# Reviewing mutations in a minibinder against a MerR-type HTH protein

The starting design was a 90-residue helical minibinder modelled against an HTH merR-type domain-containing protein.

Target: MAQEFYTVPELAKELGVTPRAIRFYETKELLAPQRAGNTRVYTKKDRARLILILRGKKLGFSLAEIREFLDLYETKVDQVDQIQMLSGKVRHRINDLEEQKVELESVLVELKEIEKQCQDTLIEKSVEVK

Starting design: GIEELEKELEKLLKKAWKLAEKNGSGILIVIFLIAQYPAAKSYYKKRQEELSELAGKLGEEAVEKAKEKAEKEYKKTLKESIEVLEAFFQ

Predicted complex (target, then binder):
């Protein structure tokens, strides 16, 4: 049976985030849960918004960009303009990631060389310790 | 299984696309999910191939456990995508 309402601890556990992160997204107006007495309760739609927030964040979009993306669900703006805006943001993010990839590859080369030198030294010292 | 989840997601994506075009809203959510699905599928298949190539280095039990983890993560992505579409486009 699908669950109709979720608590912060349930969502945090399910989605692999901290309760503080969920509360932070609420402060940023990305989530607007209902109240059942003193307890915040999240609907299926609130959970869907949180899933989209986490996926957008994984791609490196800012919370402001994610908010703009999610807020466009409610607007009837020219779809071509919306798609062009998203395409531009995605292109920029791709370029940033390509730059990061080059830097990461350089770091990996350096670390692998250090590891090789360590291994070579240990082998040499093992032979010398005879 | 995975094939059934993939078929359900594809059906919902087509339906959500039509609704987003008709209503002039939600198109970016649909584009995001449409793009994510083939990327996740490609990554899952590539990961399964890489793990099969590592069987001699890691041992069969470790490889099988890693394949099961990758499958579980892919199923989760499919189920979440279905649930997002159902929440926004029902």
């Amino acid at each position: 049976m699908a669950q109709e309402f979720y608590t912060v601890p349930e969502l945090a556990k399910e989605l692999g985030v901290t309760p503080r992160a969920i509360r932070f997204y609420e402060t940023k107006e990305l989530l607007a849960p209902q109240r059942a007495g003193n307890t915040r309760v999240y609907t299926k739609k609130d959970r869907a918004r949180l899933i989209l927030i986490l996926r957008g964040k994984k791609l490196g979009f800012s919370l402001a960009e994610i908010r703009e993306f999610l807020d466009l669900y409610e607007t009837k703006v020219d779809q071509v303009d919306q798609i062009q805006m998203l395409s531009g943001k995605v292109r920029h993010r791709i370029n940033d990631l390509e730059e990061q990839k080059v830097e990461l590859e350089s770091v990996l080369v350096e670390l692998k060389e250090i590891e090789k030198q360590c291994q070579d030294t240990l082998i040499e010292k093992s032979v010398e310790v005879k | 299984g995975i094939e059934e989840l993939e078929k359900e997601l594809e059906k919902l994506l087509k339906k959500a696309w039509k609704l987003a075009e008709k209503n002039g809203s939600g198109i970016l959510i649909v584009i995001f999910l449409i793009a994510q699905y083939p990327a996740a599928k490609s990554y899952y298949k590539k990961r399964q191939e890489e793990l099969s190539e590592l069987a001699g280095k890691l041992g069969e039990e470790a490889v099988e456990k890693a394949k099961e983890k990758a499958e579980k993560e892919y199923k989760k992505t499919l189920k979440e995508s279905i649930e997002v579409l159902e929440a926004f486009f029902q």

From the binder's second helix, Ile27, Leu28, Ile29, Ile31 and Phe32 covered a largely hydrophobic target surface including Leu52, Phe69, Tyr73, Ile83 and Leu86. Its third helix lay along target Lys45 to Arg55, with binder Glu80 and Glu83 forming salt bridges to Arg55 and Arg47, respectively.

All structures and effects here were computed, not measured. Each step mutated the parent, meaning the best design so far.

## Glu83 to Tyr

Binder Glu83 paired with target Arg47. The Tyr variant was predicted to bind about as strongly as the parent, which stayed. Tyr83 hydrogen-bonded to target Tyr6 and packed against Lys44, Arg47 and Ala48, perhaps offsetting the lost salt bridge.

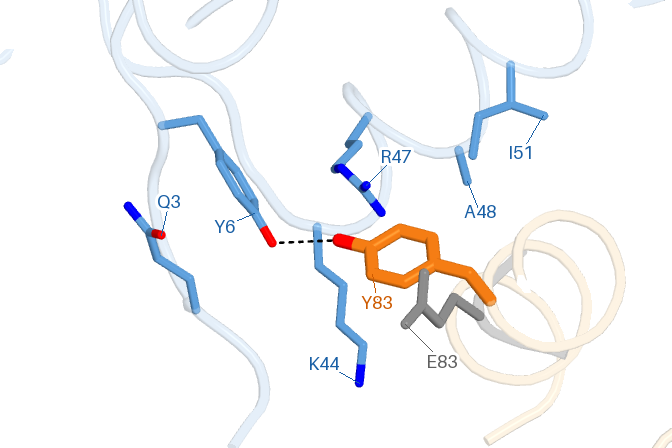
Glu83 to Tyr near target Tyr6, Lys44, Arg47 and Ala48, with the old side chain gray, the new one orange and target residues blue. Dashes in these pictures mark polar contacts in a single prediction; the discussion ignores those that don't recur across predictions.

## Asn23 to Arg

Binder Asn23, in the first helix, only grazed target Lys76. Arg seemed to diminish predicted affinity sharply and was dropped. The complex could not be modelled confidently, so repulsion from that lysine remained speculation.

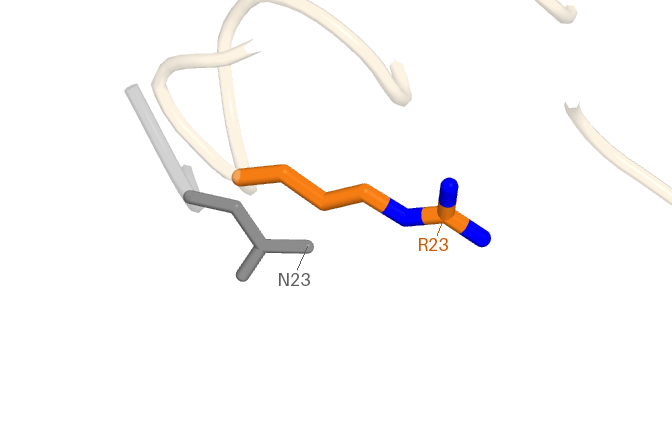
Asn23 to Arg, with no target residue close enough to draw.

## Ala20 to Thr and Glu80 to Trp

Binder Ala20 made a backbone hydrogen bond to target Gln79, while Glu80 touched Ile51 and paired with Arg55. My reading was that the pair greatly weakened predicted binding, and it was discarded. No reliable placement emerged. Trp removed a charge and added bulk, but Thr20 could also have been responsible.

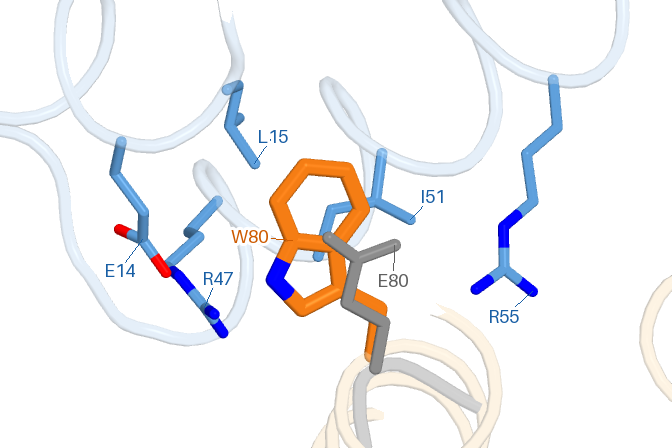
Glu80 to Trp, overlaid on the parent's pose near target Arg47, Ile51 and Arg55.

## Leu28 to Tyr

Binder Leu28 nestled among target Phe69, Gln82, Ile83 and Leu86. Put simply, Tyr made the modelled binder stick far less tightly, so Leu stayed. The binding geometry became uncertain, plausibly because a larger, hydroxyl-bearing ring fitted this greasy pocket poorly.

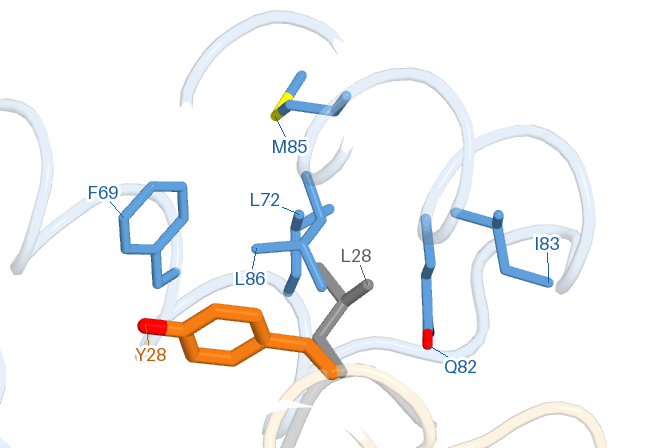
Leu28 to Tyr among target Phe69, Leu72, Gln82, Ile83 and Leu86.

## Ile34 to Arg

Binder Ile34, in the second helix, had no consistent target contact. The Arg variant was predicted to bind more strongly and became the parent. Arg34 made no consistent contact either, leaving the gain unexplained.

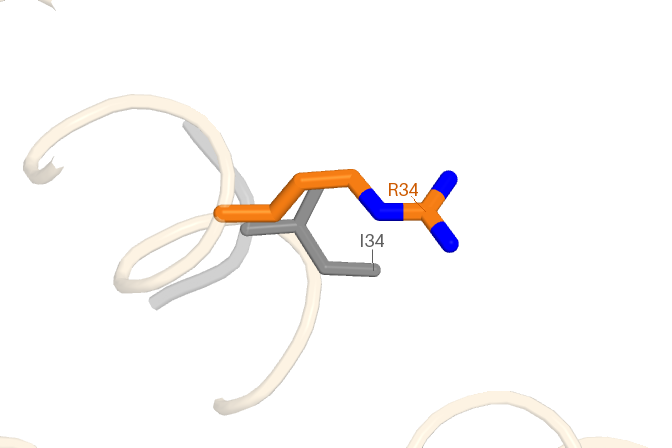
Ile34 to Arg, with no target residue within drawing range.

## Thr77 to Phe and Leu85 to Ala

Binder Thr77 hydrogen-bonded to target Arg55 through its backbone, and Leu85 made no lasting contact. The pair seemed to leave predicted affinity intact and was not retained. Phe77 kept the bond and packed against Arg55, while binder Phe32 gained target Phe69. Arg55 lost its salt bridge with binder Glu80 and its packing with Gln36, so gains and losses may have cancelled.

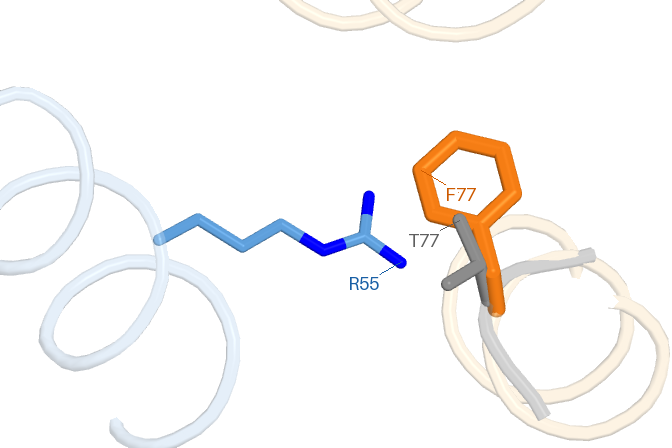
Thr77 to Phe beside target Arg55.

## Thr77 to Arg and Val84 to Tyr

Binder Thr77 again offered its backbone to target Arg55, and Val84 sat against Ala48, Ile51 and Leu52. I took the predictions to mean much weaker binding, and the parent stood. No trustworthy pose resulted. Either positive charge beside Arg55 or crowding by Tyr84 could have been the cause.

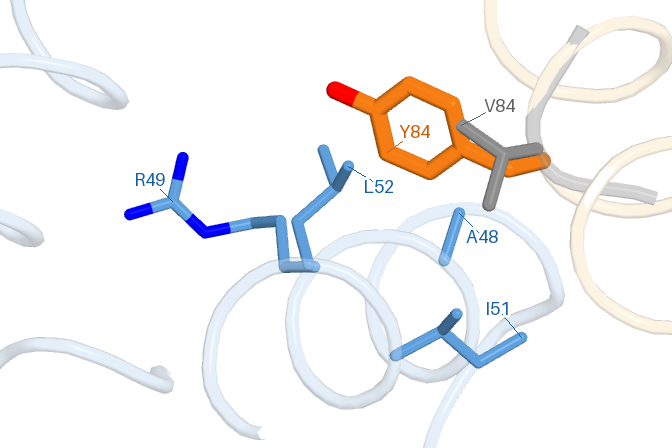
Val84 to Tyr, overlaid on the parent's pose near target Ala48, Ile51 and Leu52.

## Leu54 to Lys and Phe88 to Leu

Binder Leu54 had no regular contact. Phe88 packed against target Lys45, Ala48, Leu52 and Tyr73, and its backbone hydrogen-bonded to Tyr73. In short, the variant was expected to stick just as before, and was set aside. Leu88 lost only Leu52, suggesting that a smaller hydrophobe sufficed, and Lys54 engaged nothing. Binder Phe32 gained target Phe69, while Glu83 neared the like-charged target Glu14.

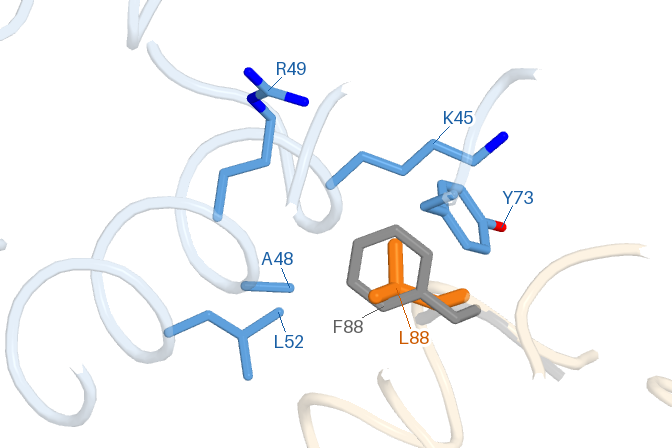
Phe88 to Leu near target Lys45, Ala48, Leu52 and Tyr73.

## Glu80 to Gln and Val84 to Leu

Binder Glu80 paired with target Arg55 and touched Ile51, next to Val84's patch. This variant was predicted to bind far less strongly and was rejected. Leu84 kept Val's partners, but Gln80 only brushed the target, binder Thr77 lost its bond to Arg55, and binder Glu83 approached target Glu14. A loosened hold on Arg55 was plausible, although the salt bridge had been lost earlier without a net cost, and Leu's extra bulk might have contributed.

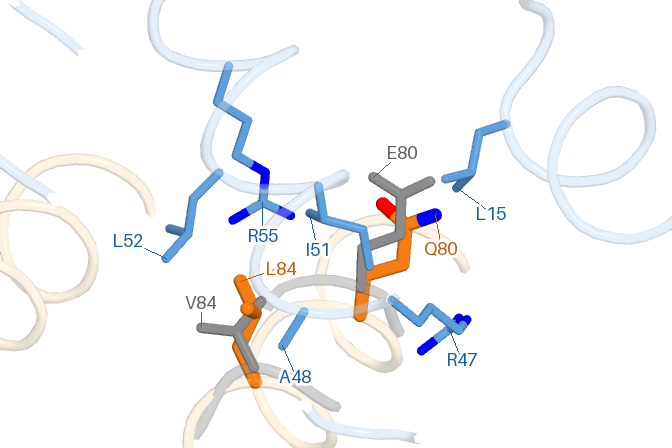
Glu80 to Gln and Val84 to Leu near target Ala48, Ile51, Leu52 and Arg55.

## Ser25 to Ala and Leu28 to Gln

Binder Ser25, in a loop, skimmed target Tyr73 and Gln79, while Leu28 occupied its pocket, here including Leu72. The pair seemed to cut predicted affinity heavily and was dropped. Gln28 hydrogen-bonded to the backbone of target Phe69 but lost Gln82, Ile83 and Leu86, and Ala25 skimmed only Tyr73. As with Tyr28, polarity probably suited the pocket poorly, though Ala25 was never tested alone.

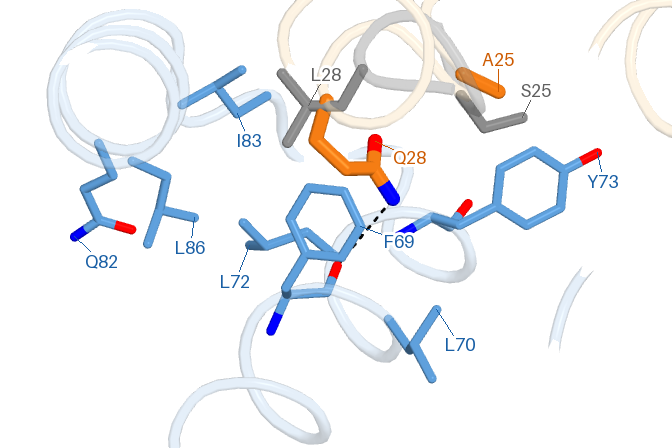
Ser25 to Ala and Leu28 to Gln near target Phe69, Tyr73, Ile83 and Leu86.

## Phe88 to Leu

Binder Phe88, resting on target Lys45, Ala48, Leu52 and Tyr73, was now mutated alone. My reading was that predicted binding was unchanged, so Phe stayed. Leu88 again lost only Leu52, suggesting that the aromatic ring was dispensable.

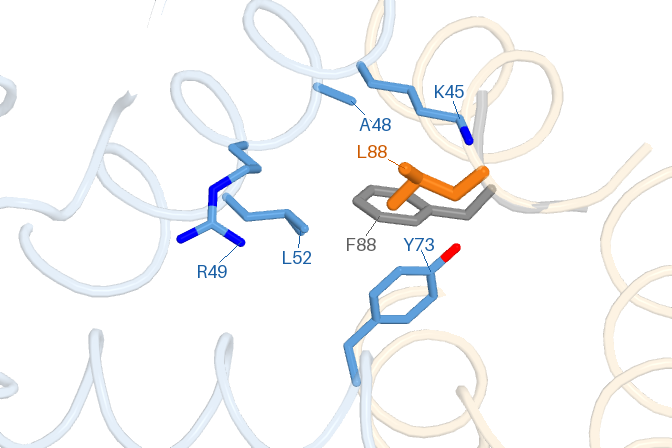
Phe88 to Leu beside target Lys45, Ala48, Leu52 and Tyr73.

## Lys11 to Arg and Glu83 to Asp

Binder Lys11, in the first helix, had no stable contact, and Glu83 paired with target Arg47. Put simply, the pair made the modelled binder stick more tightly, and this variant became the parent. Asp83 kept the salt bridge and added packing against Arg47, while Arg11 engaged nothing. The shorter acid may have fitted more snugly, but neither mutation was isolated.

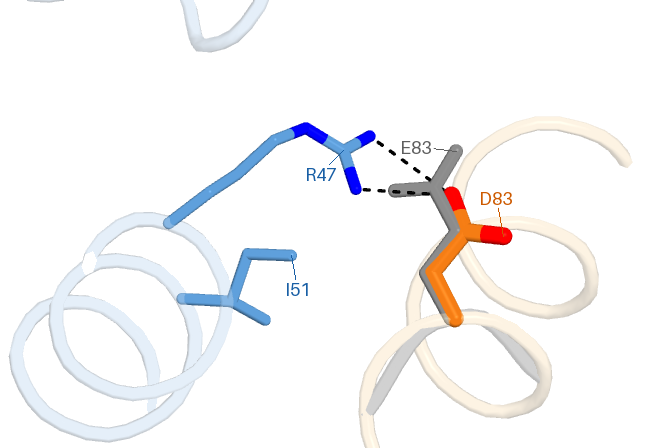
Glu83 to Asp near target Arg47 and Ile51.

## Ile27 to Gln and Glu80 to Arg

Binder Ile27 packed against target Gln79 and Ile83, and Glu80 paired with Arg55. The variant was predicted to bind less strongly and was not kept. Gln27 gained hydrogen bonds to Gln79 but lost Ile83. Arg80 reached the backbone of target Glu14 and packed against Leu15 and Ile51, but gave up the salt bridge and sat near positive Arg47. Repulsion and lost hydrophobic contact may have outweighed the new bonds.

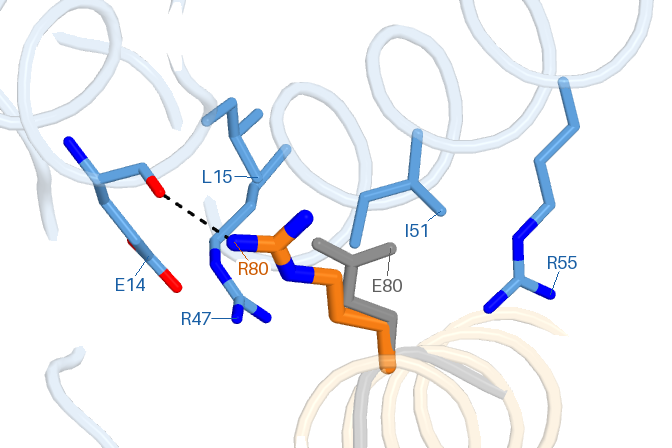
Glu80 to Arg near target Glu14, Leu15, Arg47, Ile51 and Arg55.

## Ala87 to His

Binder Ala87 lightly touched target Lys44, Lys45 and Ala48. His seemed to diminish predicted affinity greatly, so Ala stayed. His87 pressed against Ala48, and binder Asp83 lost its packing with Arg47, suggesting too little room for a ring.

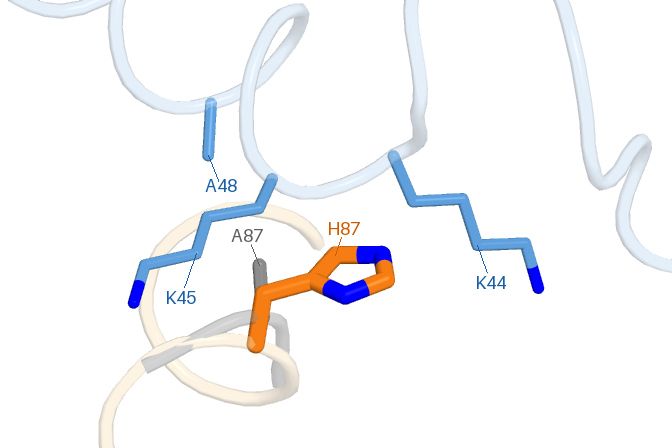
Ala87 to His facing target Lys44, Lys45 and Ala48.

## Ala35 to Gly

Binder Ala35, in the second helix, had no persistent target contact. I read predicted binding as unchanged, and the parent stood. Gly35 likewise made none, consistent with a position contributing little to the interface.

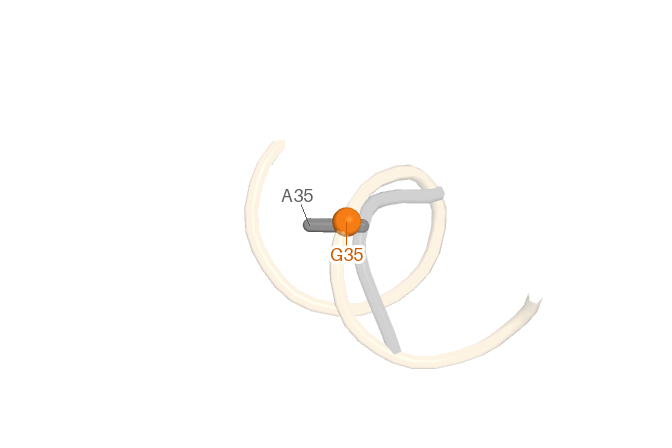
Ala35 to Gly, with no target residue near enough to show.

## Thr77 to Phe

Binder Thr77, whose backbone bonded to target Arg55, was mutated alone. In short, the variant was expected to stick as before, so Thr stayed. Phe77 preserved the bond, presumably because it needed no particular side chain, and its added packing on Arg55 brought no evident benefit.

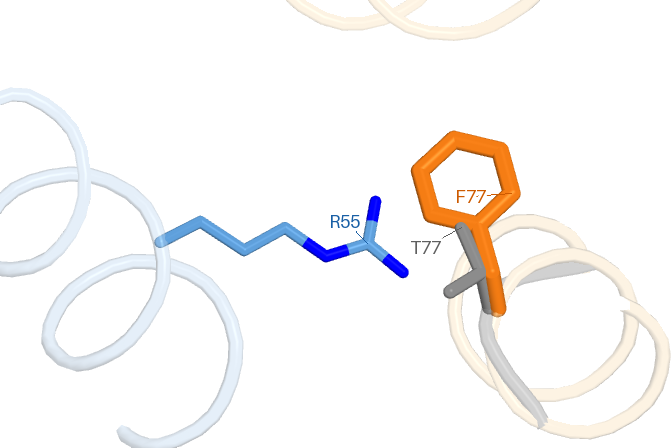
Thr77 to Phe next to target Arg55.

## The resulting design

The best design carried Lys11 to Arg, Ile34 to Arg and Glu83 to Asp. It had a confidently modelled interface and was predicted to bind more strongly than the start.

Final design: GIEELEKELERLLKKAWKLAEKNGSGILIVIFLRAQYPAAKSYYKKRQEELSELAGKLGEEAVEKAKEKAEKEYKKTLKESIDVLEAFFQ

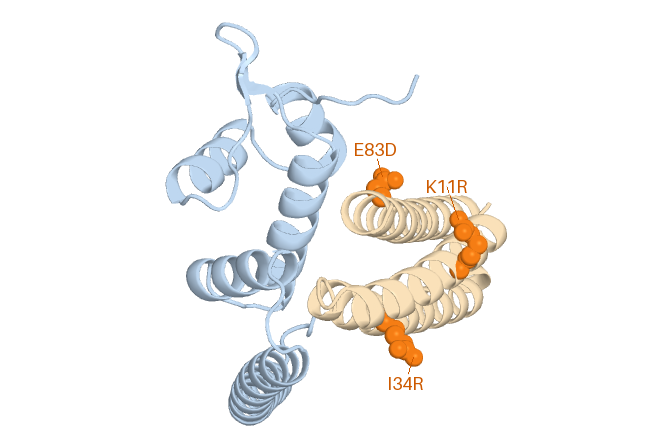
The final complex, with the target pale blue, the binder pale orange and the changed side chains as orange spheres.

## What the target wanted

The predictions favored hydrophobic side chains at binder positions 27, 28, 29, 31 and 32, covering target Leu52, Leu59, Leu72, Tyr73, Ile83 and Leu86. Leu suited position 28, where both Tyr and Gln variants fared badly. Against target Ala48, they favored small Val84 and Ala87, with either Phe or Leu at 88.

Target Arg55 was held by binder Gln36, Glu80, Ser81 and the backbone of position 77, which accepted Thr or Phe. Asp83 paired with target Arg47, although Tyr had matched Glu there.

The predictions argued against Arg at 23, polar groups at 28 and extra bulk at 87. Every variant replacing Glu80 or enlarging Val84 also lost ground, but each carried a second mutation, so those warnings were less certain.